Designing a minibinder for 4-carboxymuconolactone decarboxylase

The target is 4-carboxymuconolactone decarboxylase from Hyphomicrobiales, possibly one domain of the protein. Its site is made of helices and neighbouring loops that mix nonpolar and charged side chains.

Target sequence: MTRFETAESEWTAEQATFAQKLRGSARGKIGVPFLNLLPQPALAEKVADVGAWLRFEGTLPADIRELVTLATAAHWRSPYEWTGHARLGLAAGLEREALRTLAEGGTPDLPPDQALALAAARAILASGSLDDARFVALAGRFGREGAIELVTLCGYYSLLAMVIGTGYAEGEAPDWGDTVARSLAAEA

Starting binder, 66 residues: QSFFDEFKSKTVKLKLKNGKTKTVKVIVIPDEFGELTPMVPPEDDTKEIRQALGKLTDEEKREILR

Folding the sequences together gives this model.
Amino acid sequence: MTRFETAESEWTAEQATFAQKLRGSARGKIGVPFLNLLPQPALAEKVADVGAWLRFEGTLPADIRELVTLATAAHWRSPYEWTGHARLGLAAGLEREALRTLAEGGTPDLPPDQALALAAARAILASGSLDDARFVALAGRFGREGAIELVTLCGYYSLLAMVIGTGYAEGEAPDWGDTVARSLAAEA
Amino acid sequence: QSFFDEFKSKTVKLKLKNGKTKTVKVIVIPDEFGELTPMVPPEDDTKEIRQALGKLTDEEKREILR
Repeated sequence: MTRFETAESEWTAEQATFAQKLRGSARGKIGVPFLNLLPQPALAEKVADVGAWLRFEGTLPADIRELVTLATAAHWRSPYEWTGHARLGLAAGLEREALRTLAEGGTPDLPPDQALALAAARAILASGSLDDARFVALAGRFGREGAIELVTLCGYYSLLAMVIGTGYAEGEAPDWGDTVARSLAAEA
Repeated sequence: QSFFDEFKSKTVKLKLKNGKTKTVKVIVIPDEFGELTPMVPPEDDTKEIRQALGKLTDEEKREILR
């Protein structure tokens, strides 16, 4: 149990109501980031809604969306977000060796659209912005709609990484290297 | 050849926003905590298809996963 989680027997009526919404929805279970947000259930609900929009209402192709999400998880070394999104990224066509290089902080050899998106994501994560040339390239390829969506993915998964990361007591976070190795292991 | 092909897929008729249907292969990937994410091959990955995937029920997603 992390610093922000409480036993279900201790939940307030509002916390129980939010938990029931997620259990009765398409998901069936509450994800770890939302358990960490449960001290503020109205906030947790709004955060969940943004995530749903990014996954299902967004304009970015699935490989781009997952690459940016994984770049964000790697930036923060967030094991939970990496694990959930590594398989989604592979299913969307990201290469296994590219993801390994990404997780190690390197620059993988990527197709042009993926390379553009990763470079933009890393610049945003490092400085909070893009220079003019990089913005023009990004918006030229993905439109203003795709560009703001990419910015929002960086912010959203940074928010979740911070929520989850702050929830671990010292020494209790999963090991990053073990997480990456396990997530990319070949199916036997 | 792709990682997508390593999953069992089902051919699904998706009802699009314009009222027309589109038949696509769909896989479902559970994450570590059991959240089911439906996906299509990259060549079918359009905004209209993603929006239709977002409307799949848990029951429909579980049937694809079987």

Every structure and binding outcome here comes from computation, and none has been measured. Mutations always refer to the binder, and each mutant is built on and compared with the best design so far.

Problem. Binder F4, in a loop, only grazes target A91. Binder E35, on the third strand, forms salt bridges with target R27 and R55. What does F4Q+E35Y do?

Solution. The mutant is far more likely to bind, by the model, and becomes the best design so far. Q4 hydrogen-bonds to the backbone of target A91. Y35 lies against target R55 and F56 and hydrogen-bonds to the backbone of A48, while binder D31 now pairs with R55. The ring plausibly adds buried surface while that arginine keeps an acidic partner, though either mutation could contribute.

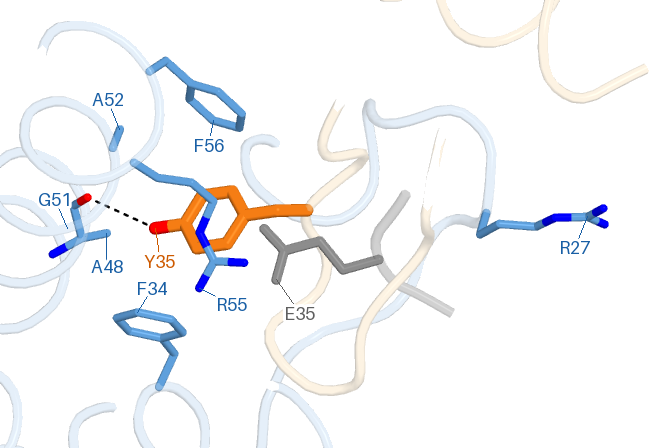
E35Y near target R27, A48, R55 and F56, with the old side chain gray, the new one orange and target residues blue. These views use one predicted model apiece and draw its polar contacts as dashes; the discussion ignores those that don't recur across predictions.

Problem. Binder Q4 has its hydrogen bond to target A91. In the binder's second helix, D58 has no consistent partner and K61 brushes target F56. How does Q4V+D58L+K61H fare?

Solution. By the model, it is far less likely to bind and is dropped. No reliable placement emerges. Valine cannot make the glutamine's side-chain hydrogen bond, but the helix mutations may matter as much.

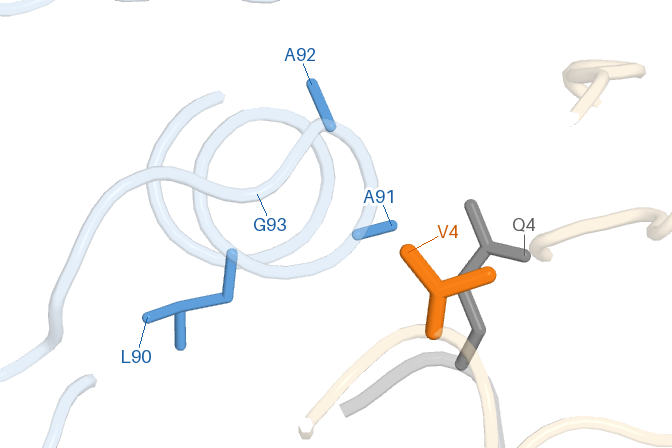
Q4V beside target L90, A91, A92 and G93.

Problem. In the binder's loops, E32 rests against target Y80 and hydrogen-bonds to it through the backbone, while P42 touches target A92. What follows from E32I+P42V?

Solution. Binding becomes far less likely in the model, which finds no convincing complex, so neither mutation stays. Adding branched side chains and removing a rigid proline may reshape these loops.

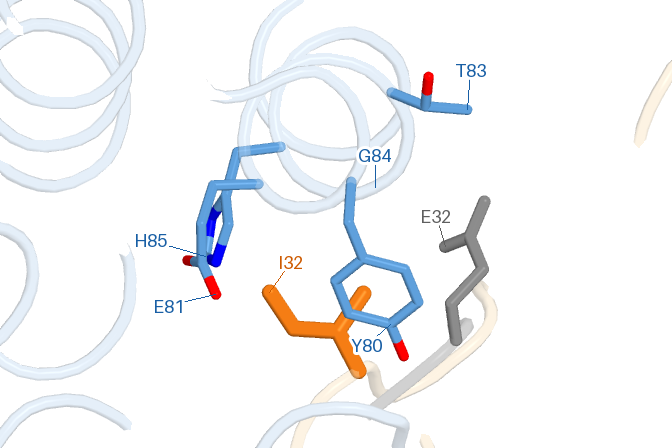
E32I among target Y80, E81, T83, G84 and H85.

Problem. Binder F3, in the opening loop, covers target R87, L90 and A91, and binder E32 sits by target Y80. What about F3D+E32R?

Solution. This pair is set aside as far less likely to bind, by the model. D3 forms a salt bridge with target R96 and still touches L90, but leaves R87 and A91. R32 keeps the backbone bond and reaches target T83 and G84. The new charge pair may be poor compensation for the lost ring, although the arginine could share the blame.

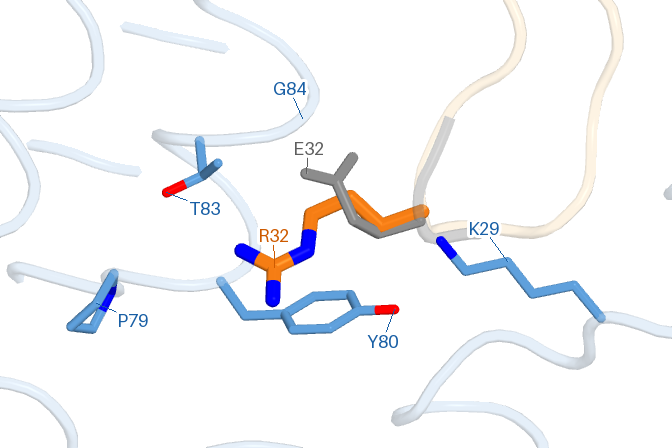
E32R with target K29, Y80, T83 and G84.

Problem. Binder L36, on the third strand, touches target A26, while L65 in the second helix has no regular contact. Does L36Y+L65A help?

Solution. The model rates it less likely to bind, and it is not kept. Y36 meets target R27, and A65 remains unengaged. Binder Y35 loses its bond to target A48, and binder F33 shifts from target E81 toward R55, suggesting that the larger ring may disturb its neighbours.

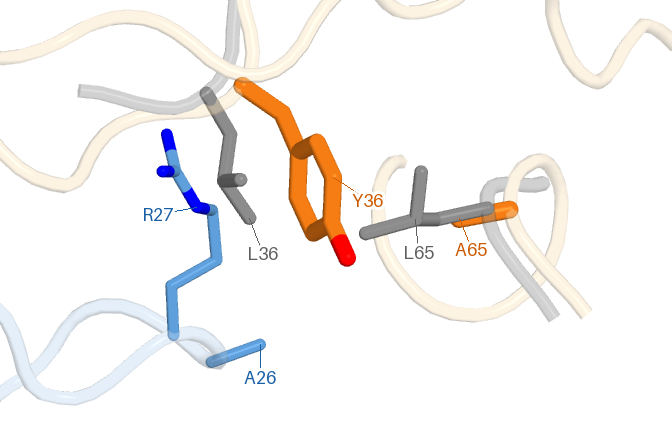
L36Y and L65A, with target A26 and R27.

Problem. Binder F33, in a loop, nestles among target P33, Y80, E81 and H85. Binder T37, on the third strand, hydrogen-bonds to target R55 and touches L88. What comes of F33Y+T37V?

Solution. The mutant is more likely to bind, by the model, and both mutations carry forward. Y33 leaves target E81 but now also reaches F34, R55, Y157 and L160. V37 gives up the hydrogen bond and stays against target L88. A better-filled aromatic pocket and a nonpolar partner for the leucine could each explain the gain.

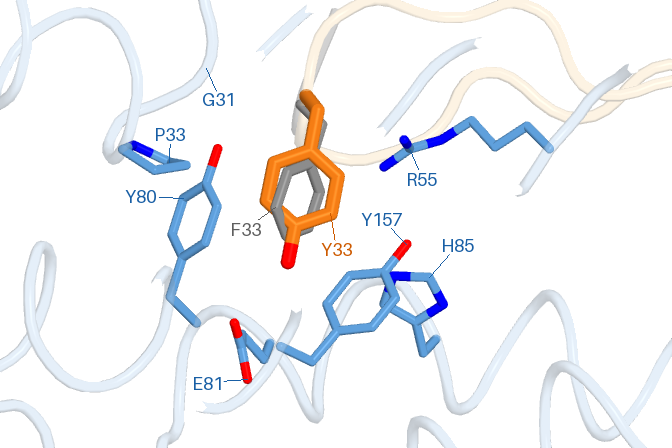
F33Y amid target P33, R55, Y80, E81, H85 and Y157.

Problem. Binder D31, on the second strand, pairs with target R55, and binder E32 lies against target Y80 and G84. Where does D31G+E32R lead?

Solution. It is far less likely to bind, by the model, and is discarded with no dependable position on the target. The salt bridge at 31 becomes impossible, and swapping two acids for a glycine and an arginine probably suits this arginine-rich site poorly.

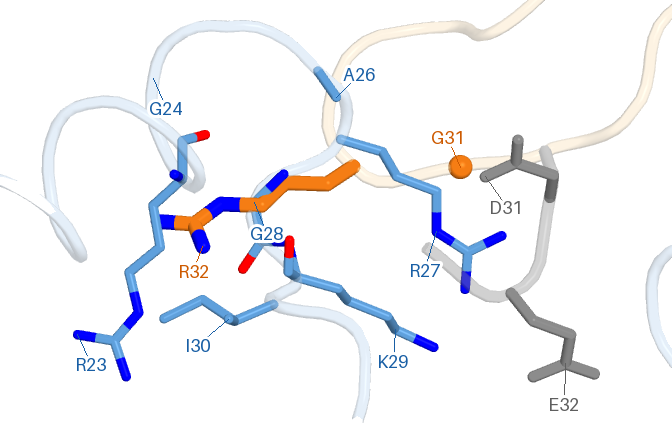
D31G+E32R laid onto the earlier design's pose, near target R23, R27 and K29.

Problem. Binder F3 covers target R87, L90 and A91, while M39 on the third strand fits against target L88, A91 and A92. What is the effect of F3Q+M39W?

Solution. The modelled chance of binding falls sharply, and the mutant, which cannot be placed with confidence, is dropped. Glutamine removes a nonpolar ring, and rigid tryptophan may be too bulky where flexible methionine fits. Either could be responsible.

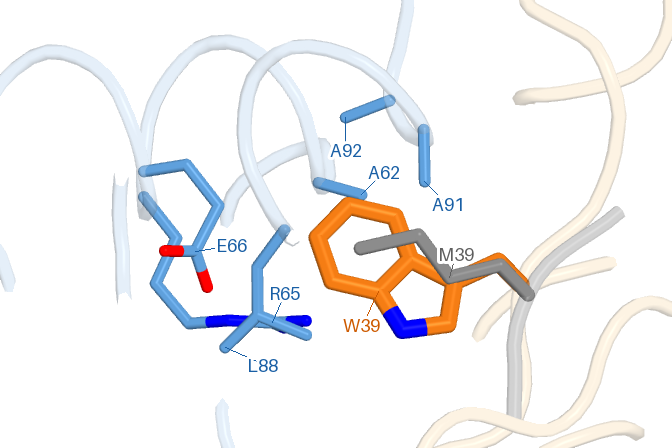
M39W near target A62, R65, L88, A91 and A92.

Problem. Binder F3 and E32 sit as before. R50, in the binder's first helix, hydrogen-bonds to the backbone of target T59 and L60. How does F3W+E32D+R50P compare?

Solution. It is less likely to bind, by the model, so the best design so far stands. W3 finds no lasting contact, and P50 touches target T59 and L60 without the hydrogen bonds. D32 gains a salt bridge with target K29. Binder Y33 bonds to target E81 but loses H85 and Y157. The losses seem to outweigh the gains, and proline may also strain the helix.

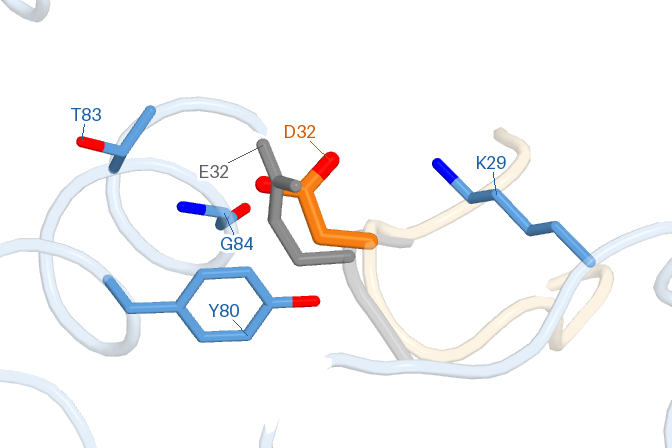
E32D with target K29, Y80, T83 and G84.

Problem. Binder loop residue E6 skims target E187. On the binder's strands, P30 rests against target R27, and G34 lightly touches target A26 and K29. What happens with E6F+P30H+G34R?

Solution. The model finds binding far less likely and settles on no clear arrangement, so all three are left behind. An arginine in place of glycine may crowd the target loop and repel its R27 and K29, while losing proline may loosen the binder.

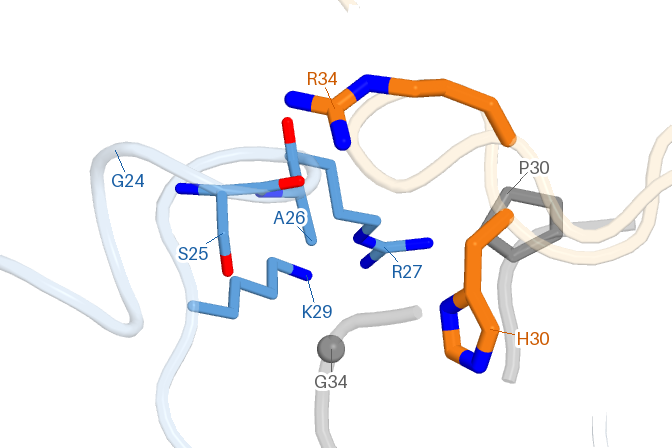
P30H and G34R laid onto the earlier design's pose, beside target S25, A26, R27 and K29.

Problem. Binder Y35 lies along target A52, R55 and F56 and bonds to the A48 backbone. Binder M39 meets target L88, A91 and A92. What does Y35E+M39F bring?

Solution. The mutant is less likely to bind, by the model, and is not retained. E35 regains salt bridges with target R27 and R55 but loses the A48 bond. F39 keeps methionine's partners and adds target A62, while binder Y33 slips from target H85 and Y157. Together with the first mutant, this suggests tyrosine suits 35 better than glutamate, though neither comparison isolates it.

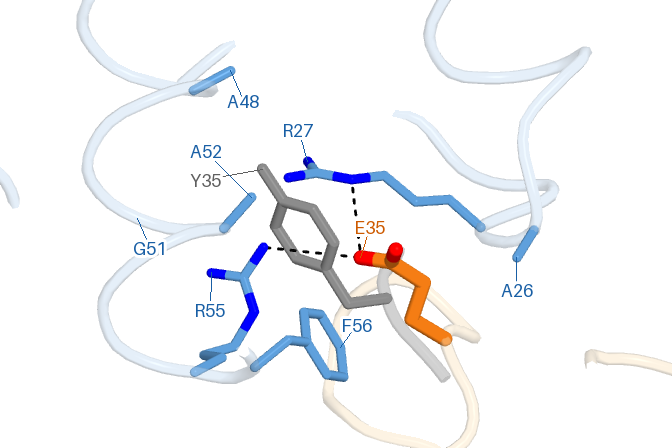
Y35E among target R27, A48, A52, R55 and F56.

Problem. Binder E6 is just within reach of target E187. Binder D45, in a loop, hydrogen-bonds to the backbone of target A62, close to the like-charged D63. How does E6I+D45Y turn out?

Solution. With no trustworthy complex predicted, it is far less likely to bind and is dropped. A short aspartate can accept a backbone hydrogen bond where a bulky tyrosine may not fit, which could matter more than relieving repulsion. E6I may also contribute.

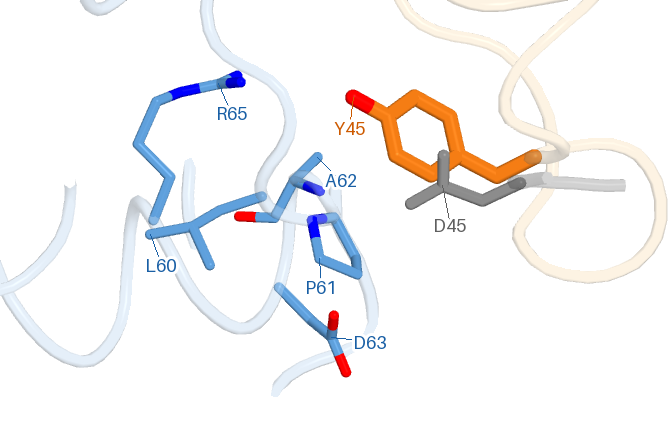
D45Y beside target P61, A62, D63 and R65.

Problem. In the binder's loops, Q4 bonds to target A91, E6 skims target E187, and D44 has no consistent partner. What results from Q4F+E6L+D44N?

Solution. By the model, this mutant is more likely to bind, and it becomes the best design so far. L6 settles against target A188, and binder P42 contacts target A92. F4 only grazes target A91 and N44 stays free, so the glutamine's hydrogen bond appears dispensable. Replacing an acid near target E187 with a nonpolar side chain may help, but no mutation earns the credit alone.

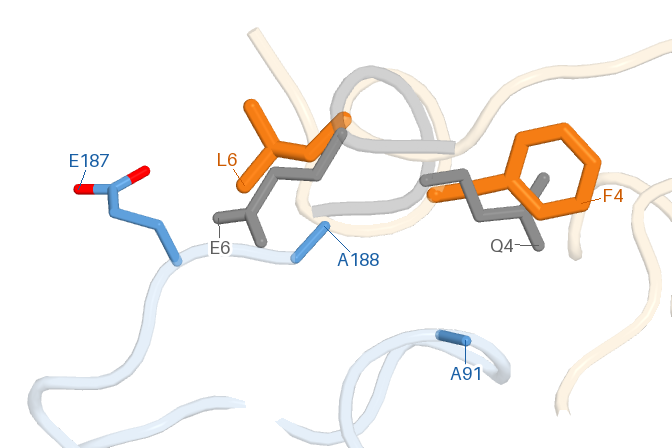
E6L and Q4F with target A91, E187 and A188.

Problem. Binder L6 touches target A188, binder E32 now pairs with target K29, and binder Y35 bonds to target A48. What does L6F+E32K+Y35L change?

Solution. It is far less likely to bind, by the model, and is not kept. F6 leaves target A188 and merely brushes E187. K32 gains a backbone hydrogen bond with target G31 but loses the salt bridge. L35 stays against target R55 and F56 without reaching A48 or A52. These losses probably add up.

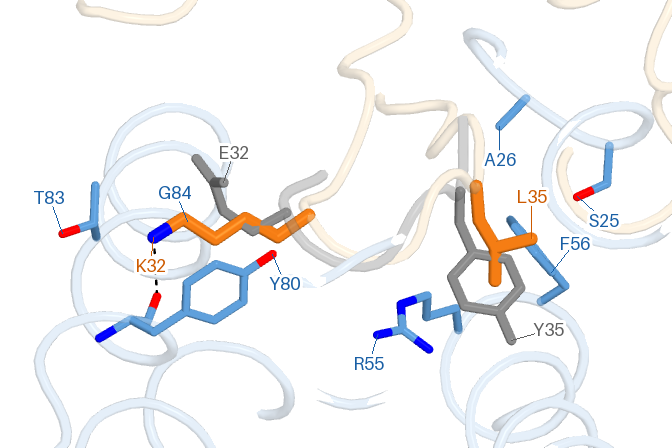
E32K and Y35L with target R55, F56, Y80, T83 and G84.

Problem. Binder F7, in the opening loop, contacts target R87 and A188, and binder L36 skims target S25, A26 and F56. R62, in the binder's second helix, hydrogen-bonds to the backbone of target G24. What about F7M+L36R+R62S?

Solution. Binding is far less likely in the model, no credible placement appears, and the mutant is set aside. Serine is probably too short to reach target G24, methionine lacks the flat ring, and R36 brings positive charge near target R27.

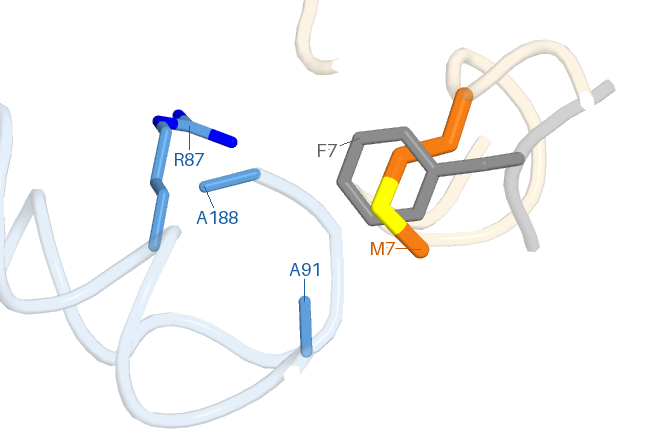
F7M near target R87, A91 and A188.

Problem. Binder L6 rests against target A188, while binder L36 and K61 both brush target F56. How does L6I+L36N+K61Y fare?

Solution. The mutant is far less likely to bind, by the model, and is dropped without a well-defined complex. The modest original contacts do not explain so large a fall.

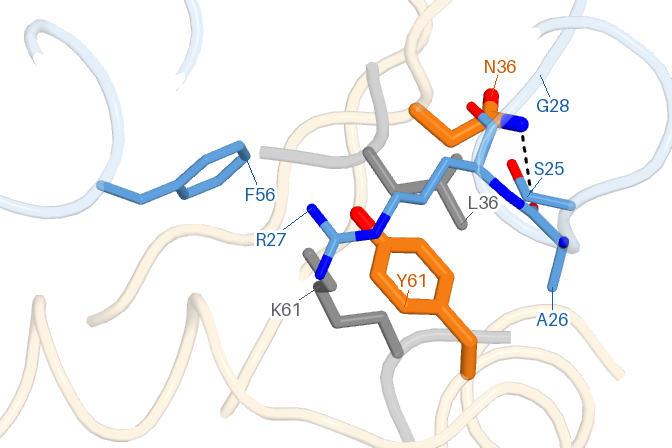
L36N and K61Y with target S25, A26, R27 and F56.

The best design overall is the one made by Q4F+E6L+D44N. It differs from the start by E6L+F33Y+E35Y+T37V+D44N, has a confidently predicted interface, and is far more likely to bind, by the model.

Final binder: QSFFDLFKSKTVKLKLKNGKTKTVKVIVIPDEYGYLVPMVPPENDTKEIRQALGKLTDEEKREILR

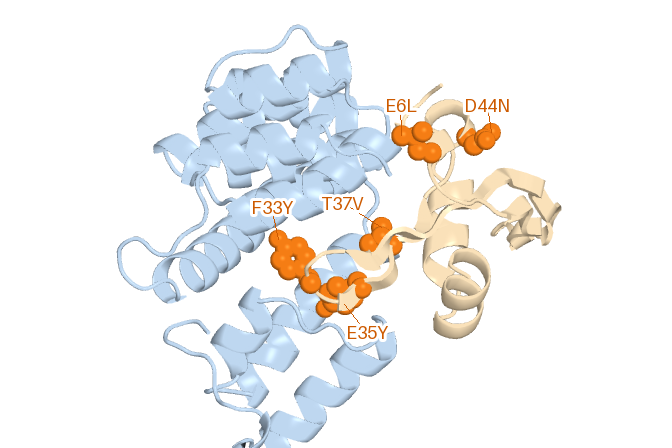
The whole final complex, with the target pale blue, the binder pale orange and side chains that differ from the start as orange spheres.

What does this target want from a binder? The predictions favor tyrosine at binder position 33, in the pocket of target P33, F34, Y80, H85, Y157 and L160, and tyrosine at 35, lying along target R55 and F56 and bonding to A48. They favor nonpolar cover for the target stretch from R87 to A92, supplied by binder F3, F7, I29, V37 and M39, with binder L6 against target A188.

Around this core, the preferred designs keep acids at binder 31 and 32, facing target R55 and K29. Binder D45, R50 and R62 hydrogen-bond to the target backbone at A62, T59 and G24.

The predictions argue against positive charge at binder 32, 34 or 36, bulky rings at 39 or 45, proline at 50, and replacing F3. Because mutations always come in groups, these are leads about each position, and a new salt bridge alone does not ensure better predicted binding.